Shaping a minibinder against a RimJ/RimL family acetyltransferase

How does a small protein grip a surface where greasy aromatic rings lie right beside carboxylates and hydroxyl groups? It has to cover the rings without leaving the polar groups stranded. That was the problem posed by this site, made of strands, a loop and a helical stretch, on a RimJ/RimL family N-acetyltransferase from Novosphingobium.

Here is the target: MAACVAVAAEEELTVDAIHTDRLTLRAFREDDAQDLLGYLHQPGASCFLSMKLDDLPAARAAAIKRSSEPDTYALEHHPSGRVIGEVFGHLEPPDTFSIAWMIHPDFAGQGLAHEAAKAIVDHLFQQRDVRRVYAYVETDNLPSQRLCARLGMRQEGLFKEFISFENDAAGKPIYVDTMQFALLKKEWAAA

And here is the starting design, a minibinder of 63 residues: EEKSYELQGEHETTNAKGEKVIVFAYKETIDGKSKAKMAKVTRPADEEFNIDNVDFDNIHTPF

In silico complex, binder last:
Amino acid sequence: MAACVAVAAEEELTVDAIHTDRLTLRAFREDDAQDLLGYLHQPGASCFLSMKLDDLPAARAAAIKRSSEPDTYALEHHPSGRVIGEVFGHLEPPDTFSIAWMIHPDFAGQGLAHEAAKAIVDHLFQQRDVRRVYAYVETDNLPSQRLCARLGMRQEGLFKEFISFENDAAGKPIYVDTMQFALLKKEWAAA
Amino acid sequence: EEKSYELQGEHETTNAKGEKVIVFAYKETIDGKSKAKMAKVTRPADEEFNIDNVDFDNIHTPF
């Protein structure tokens, strides 16, 4: 998934904080810009290339935009004191939610993305009356596929040559296969 | 201001109301800079999907 949420309901811009062992999931603030630049200057997955930030002014604008989005959570990492990524998504009325995540590459491999995603999924099912959560994951994104499996998500689709995020050396689009994973509230257990 | 939209992949699903939904990927080019995006549109059961008829000013992405 490479797209940002294009439309926000600016009248309802509060996000209640969610606390985990190592993270506080909260609304973005303008002063998160430096940390946001840290993980979006060189995005770690091709699906996020369109979110690349070139400099601090761009990062400040991106932080301000995110601060008004009701379903975008900064991942404040307690040990480092930094924002190290985000979980975001979109409610599809009445009760389906698409979800995405990203983590700073220096913090990858520590279970932090799973910790954040589990907290958000639990919040969506328990507090937000969501019935179904789904995510698109490219077939070459093995870490996200493993995270979906750890959350108990089921693969419901495989769409061959569905999207192209980048070109090859000759300038031709590189098409990738996209998987769809989903999870229902009734399937959510203390896993 | 030059904008173009190039269809990539698509798949069909059904929403809770039983309506057909087309989920599609596309390349958005604005002033020579391109981004890969996804979007959804609801369509009547007998209407063929055509990206040229999509109202991109009022479209929502699933993420």
């Amino acid at each position: 998934m490479a797209a940002c949420v294009a439309v926000a309901a600016e009248e309802e811009l509060t996000v209640d904080a969610i606390h985990t062992d190592r993270l506080t999931l909260r609304a973005f603030r303008e002063d998160d810009a430096q940390d946001l630049l840290g993980y979006l200057h060189q995005p770690g997955a091709s699906c996020f290339l369109s979110m690349k930030l070139d400099d601090l002014p761009a990062a400040r604008a991106a932080a301000i935009k995110r601060s008004s989005e009701p379903d975008t959570y900064a991942l404040e990492h307690h040990p480092s004191g930094r924002v190290i990524g985000e979980v975001f998504g979109h409610l599809e009325p009445p009760d389906t939610f698409s979800i995405a995540w990203m983590i700073h590459p220096d913090f990858a491999g520590q279970g932090l993305a799973h910790e954040a995603a589990k907290a958000i999924v639990d919040h969506l099912f328990q507090q937000r009356d969501v019935r179904r959560v789904y995510a698109y994951v490219e077939t070459d994104n093995l870490p996200s596929q493993r995270l979906c499996a750890r959350l108990g998500m089921r693969q419901e689709g495989l769409f061959k040559e569905f999207i192209s995020f980048e070109n090859d050396a000759a300038g031709k689009p590189i098409y990738v296969d996209t998987m769809q994973f989903a999870l229902l509230k009734k399937e959510w257990a203390a896993a | 201001e030059e904008k173009s939209y190039e269809l990539q992949g698509e798949h069909e699903t059904t929403n809770a109301k039983g309506e057909k939904v087309i989920v599609f990927a596309y390349k958005e080019t604005i002033d020579g800079k391109s981004k890969a995006k996804m979007a959804k549109v609801t369509r009547p059961a007998d209407e063929e999907f055509n990206i040229d008829n999509v109202d991109f000013d009022n479209i929502h992405t699933p993420f």

All the structures and effects described came from a prediction model and may not reflect real binding. Each mutant was built on the best design so far, which I will call the reference, and compared with it.

We begin with Ala25Arg, in the binder's second strand, which was predicted to disfavor binding severely. Ala25 had rested against the target's Phe162 and Ile163, and with arginine the model found no reliable way to seat the binder. A long, charged side chain probably had no room against that hydrophobic pair.

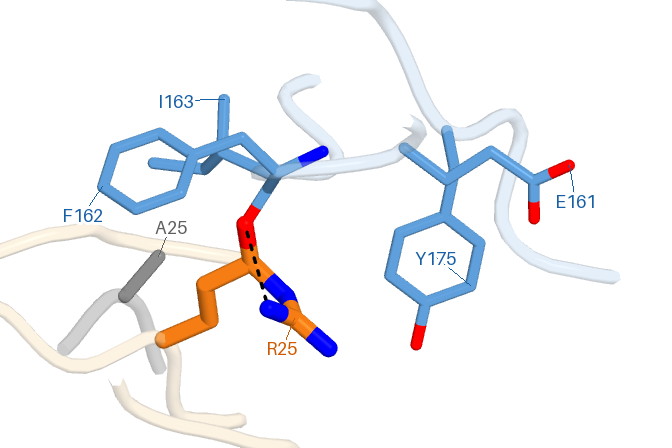
Ala25Arg near the target's Phe162 and Ile163, with the old side chain in gray, the new one in orange and target residues in blue. Dashes in these pictures mark polar contacts in a single prediction; some don't hold up in repeat predictions, and the text doesn't count them.

So here's the deal with Met38Lys, in the third strand: it was predicted to bind better. Methionine had lain against the target's Tyr136 and Phe162. Lysine kept those contacts, reached Ile163 and formed a salt bridge with Glu138. Its hydrocarbon stem could apparently stand in for methionine while its tip paired with the acid.

There were trades elsewhere. The binder's Val23 met the target's Tyr136, and its Phe63 met Phe48. Its His11 lost a hydrogen bond to Tyr136 and contact with Phe162, and its Pro62 lost a backbone hydrogen bond to Ser98. This mutant became the reference.

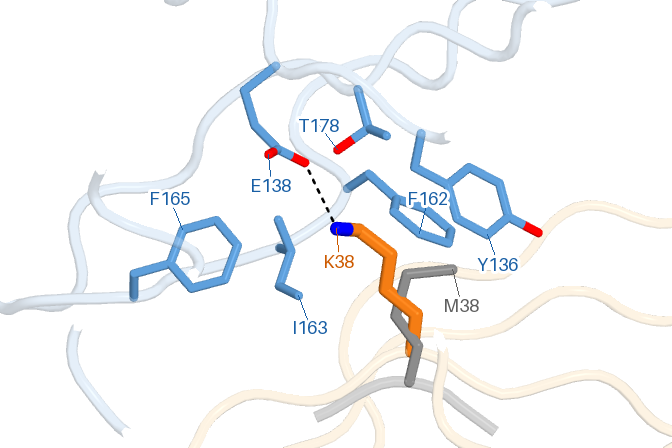
Met38Lys among the target's Tyr136, Glu138, Phe162 and Ile163.

Modelled binding after Pro62Phe, in the binder's terminal loop, was better than that of the reference. Both residues leaned on the target's Tyr136, but an aromatic ring may have covered it more fully. The binder's His11 also regained contact with the target's Phe162. Phe62 was carried forward alongside Lys38.

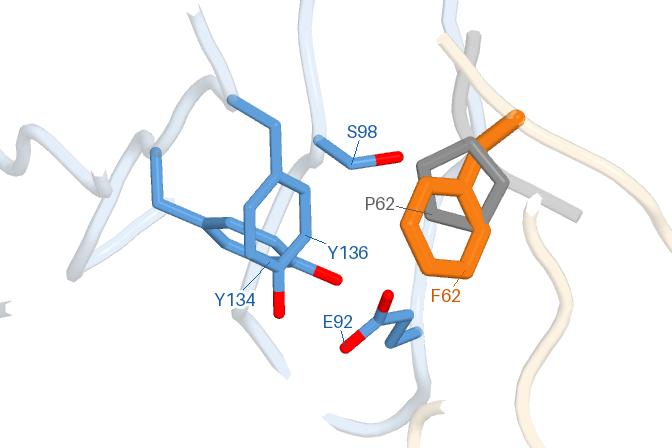
Pro62Phe beside the target's Tyr134 and Tyr136.

In the Ala25Thr mutant, predicted recognition of the target was about equal to that of the reference. Threonine kept alanine's contacts with the target's Phe162 and Ile163 and added a hydrogen bond to the Phe162 backbone. However, the binder's Gly9 lost its own backbone bond to that residue, and Lys38 lost touch with it. Gain and losses seem to have cancelled, and alanine stayed.

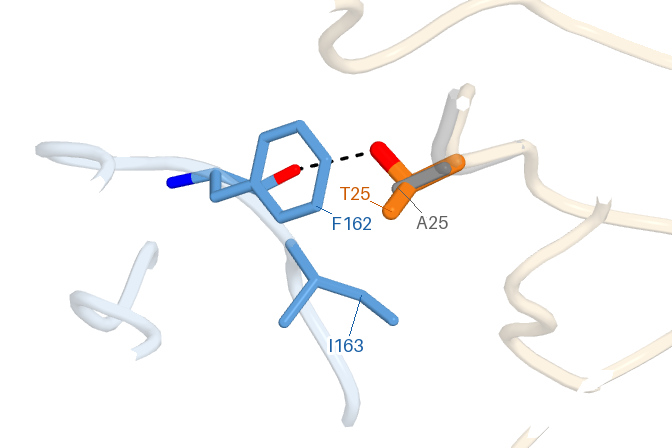
Ala25Thr against the target's Phe162 and Ile163.

Under Gly9Gln, in the first strand, computed binding was worse. Glycine had made a backbone-to-backbone hydrogen bond with the target's Phe162, whereas glutamine merely rested against it. The binder's Val23 gained contact with Phe162 while His11 lost it. My reading is that a side chain here hindered the close approach of the two backbones. The reference stood.

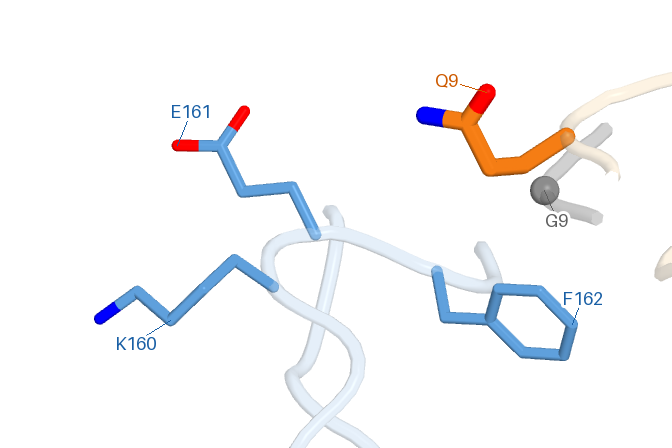
Gly9Gln next to the target's Glu161 and Phe162.

Next door, Gln8Asp was predicted to disfavor binding. Glutamine had hydrogen-bonded to the backbone of the target's Ser164 and lain against Ser164 and Tyr175. Aspartate engaged only Tyr175, though it did hydrogen-bond to it. The binder's Lys27 picked up a bond to the Ser164 backbone, while its Lys35 lost one to the backbone of the target's Ser50. Aspartate is shorter and cannot donate a hydrogen bond when ionized, so it was probably a poor substitute. Gln8 remained.

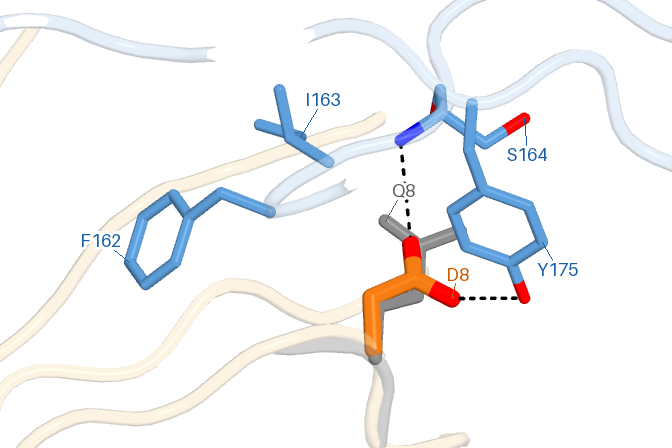
Gln8Asp near the target's Ser164 and Tyr175.

As for Phe24Asp, in the second strand, it was expected to bind far worse, and no trustworthy complex emerged. Phe24 had only grazed the target's Phe162, so the contacts did not explain this. Aspartate is charged and a poor strand former, and it may have unsettled the binder's own fold.

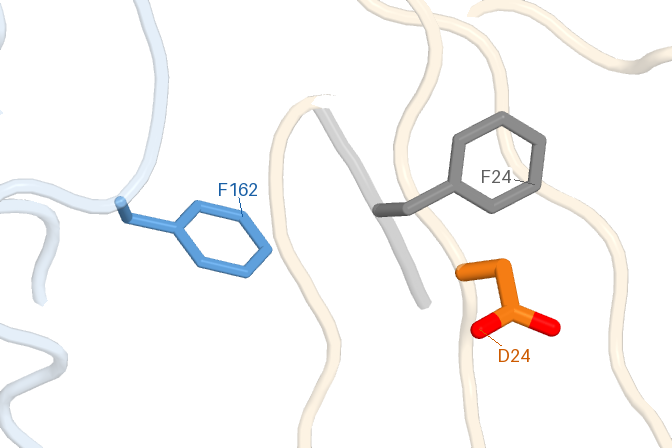
Phe24Asp with the target's Phe162.

Predicted binding after Phe24Leu + Phe62Met was worse than that of the reference. Leu24 still just brushed the target's Phe162, Met62 still lay on Tyr136, and the binder's Thr61 even gained a backbone hydrogen bond to the target's His90. Losing the ring at position 62 was a plausible cost, but the two substitutions could not be separated. Neither was kept.

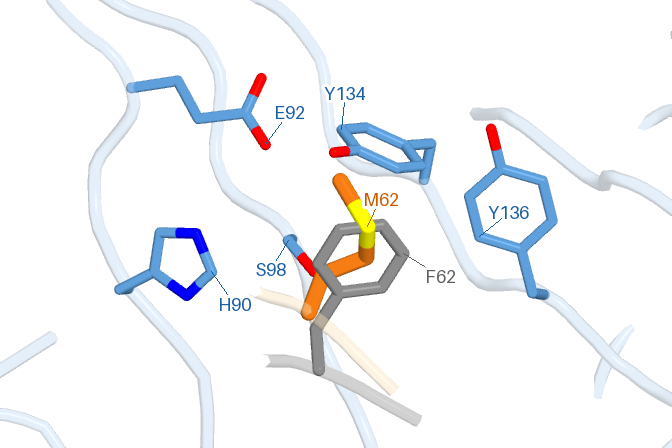
Phe62Met near the target's Tyr134 and Tyr136.

In the Val23Ile + Ala36Gln mutant, modelled recognition was far poorer than in the reference. The binder's Val23 had touched the target's Tyr136, and Ala36, in the third strand, had nestled against Ile163 and Phe165. With both enlarged, the model could not place the binder with any confidence. Crowding was a likely cause, though either substitution could have been responsible.

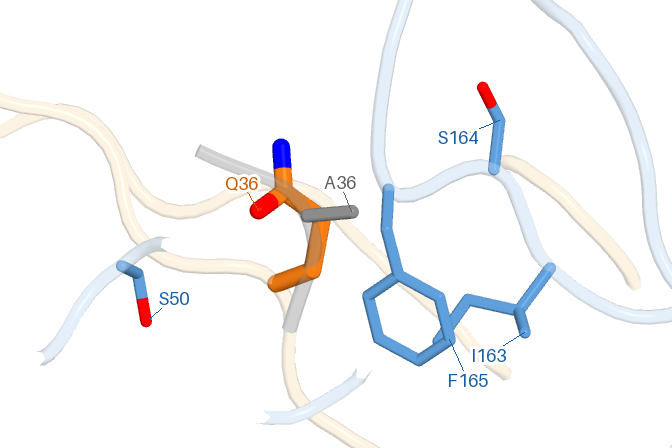
Ala36Gln near the target's Ile163 and Phe165.

Under Ala36Leu, computed binding was far worse, again without a credible complex. Leucine should suit the target's Ile163 and Phe165 chemically, so the trouble was probably its size. That would also fit the preceding mutant, with glutamine in the same spot. Ala36 stayed.

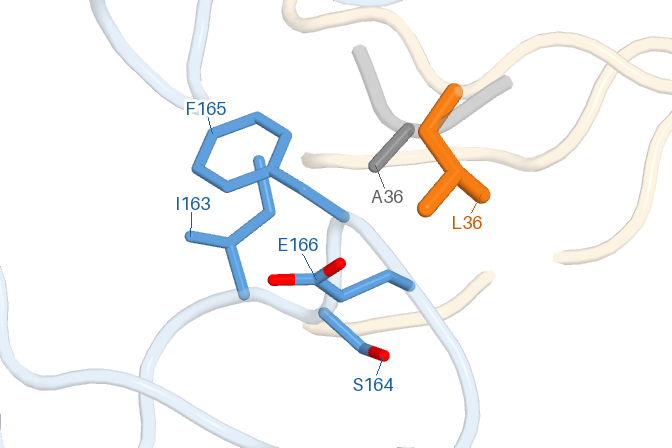
Ala36Leu beside the target's Ile163, Ser164 and Phe165.

Back in the second strand, Ala25Ile was predicted to disfavor binding strongly. Alanine's fit against the target's Phe162 and Ile163 gave way to no dependable arrangement at all. Threonine, which is branched just as isoleucine is, had been tolerated, and arginine had not. Together they suggested a size limit near that of threonine, even for a hydrophobic group.

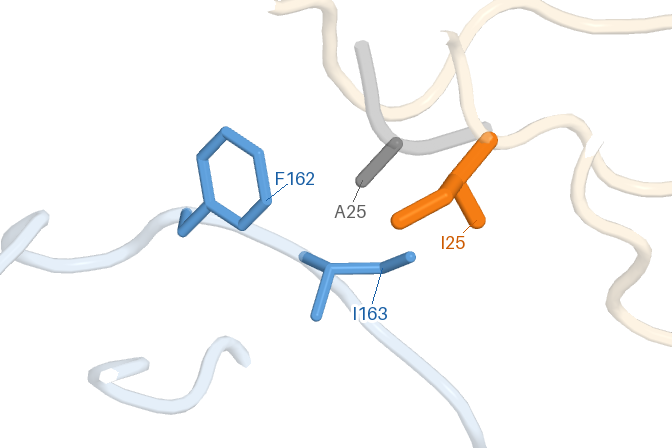
Ala25Ile against the target's Phe162 and Ile163.

And the story with His60Tyr, in the terminal loop? It was expected to bind about the same. Either ring lay against the target's His90, and tyrosine's hydroxyl evidently found no steady partner. Histidine was retained.

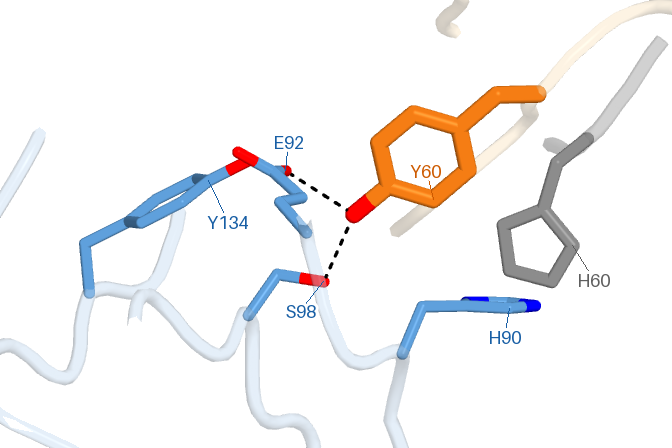
His60Tyr near the target's His90 and Glu92.

Modelled binding after His11Leu + Lys38Ile was far worse than that of the reference, with no convincing complex. In the reference, the binder's first-strand His11 hydrogen-bonded to the target's Tyr136 and touched Phe159 and Phe162. Lys38 lay along Tyr136, Phe162 and Ile163 and paired with Glu138. Purely hydrocarbon replacements could make neither polar interaction, and their shapes may have fitted badly too. Which one mattered more remained open, and both were discarded.

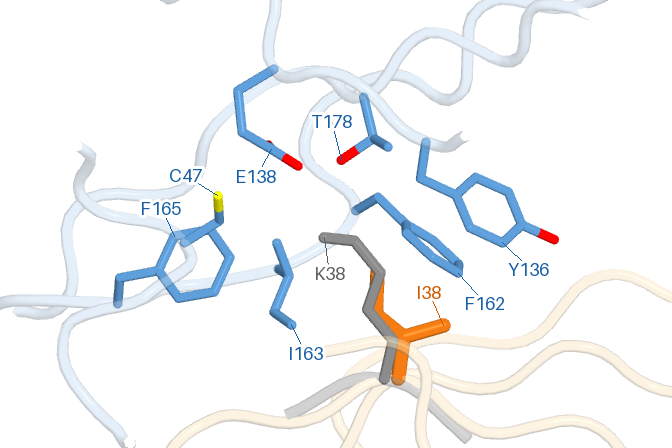
Lys38Ile among the target's Tyr136, Glu138, Phe162 and Ile163.

In the Lys35Asn + Arg43Leu mutant, with both substitutions in the third strand, predicted recognition was improved over the reference. Asn35 kept lysine's contact with the target's Ser50 but not its hydrogen bond to that backbone. Position 43 had no lasting contact with the target before or after. Elsewhere, the binder's His60 gained a hydrogen bond to the target's Glu92. That may have helped, but the local contacts did not explain the gain, and neither substitution could take the credit alone. This became the reference.

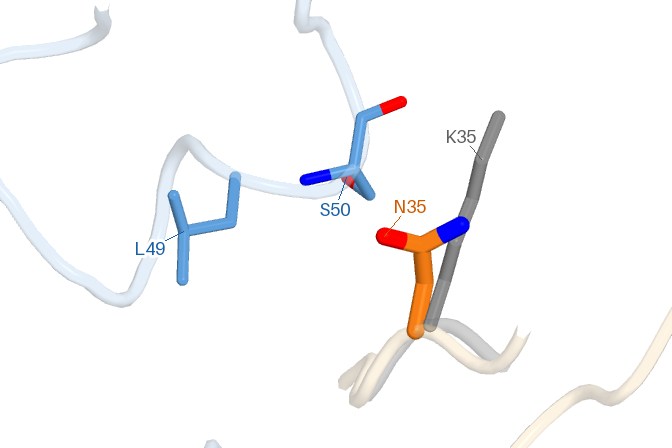
Lys35Asn beside the target's Leu49 and Ser50.

Under Phe24Ala, computed binding was essentially unaffected. Alanine, like phenylalanine, only skimmed the target's Phe162. The ring therefore seemed dispensable, which suggested that aspartate had caused harm through its own charge or strand preference. The reference was left as it was.

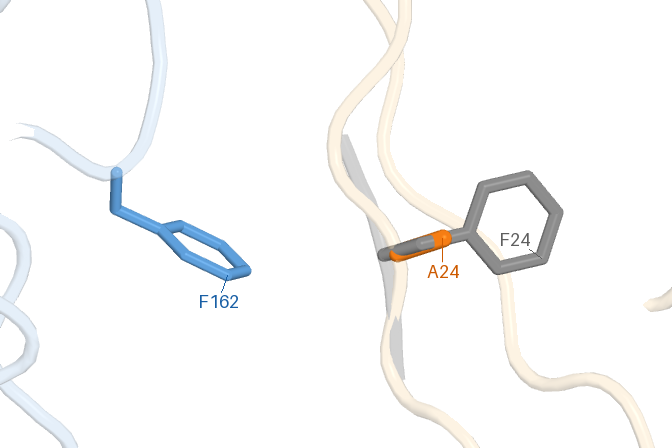
Phe24Ala with the target's Phe162.

The best design overall thus carried Lys35Asn + Met38Lys + Arg43Leu + Pro62Phe. It was predicted to bind far better than the starting design, and its interface was modelled with confidence.

Here is its sequence: EEKSYELQGEHETTNAKGEKVIVFAYKETIDGKSNAKKAKVTLPADEEFNIDNVDFDNIHTFF

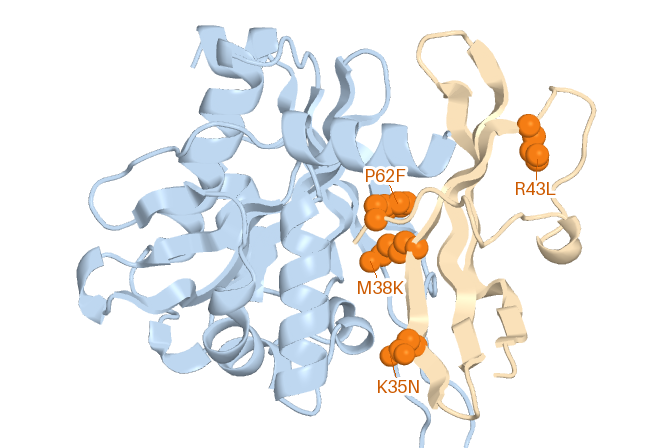
The whole final complex, with the target in pale blue, the binder in pale orange and the side chains that differ from the start as orange spheres.

So what does this target want? Along its loop from Phe162 to Phe165, the predictions favored a close fit from small binder residues: glycine at 9 for backbone pairing, alanine or at most threonine at 25, and alanine at 36. Around them, they favored side chains that both pack and make a polar link. These were the binder's Gln8 to the target's Ser164 backbone, His11 to Tyr136, and Lys38 to Glu138. The binder's Lys40 likewise engaged the target's Glu92 and Tyr134, though it was never varied.

In the binder's terminal loop, the predictions favored phenylalanine at 62, against the target's Tyr134 and Tyr136, and accepted histidine or tyrosine at 60. The binder's Phe63, also untested, covered the target's Phe48, Met51 and Phe88. Asn35 and Leu43 were favored as a pair. What the predictions warned against was bulk at binder positions 9, 25 and 36, aspartate at 8 or 24, and replacing His11 and Lys38 together with plain hydrocarbon.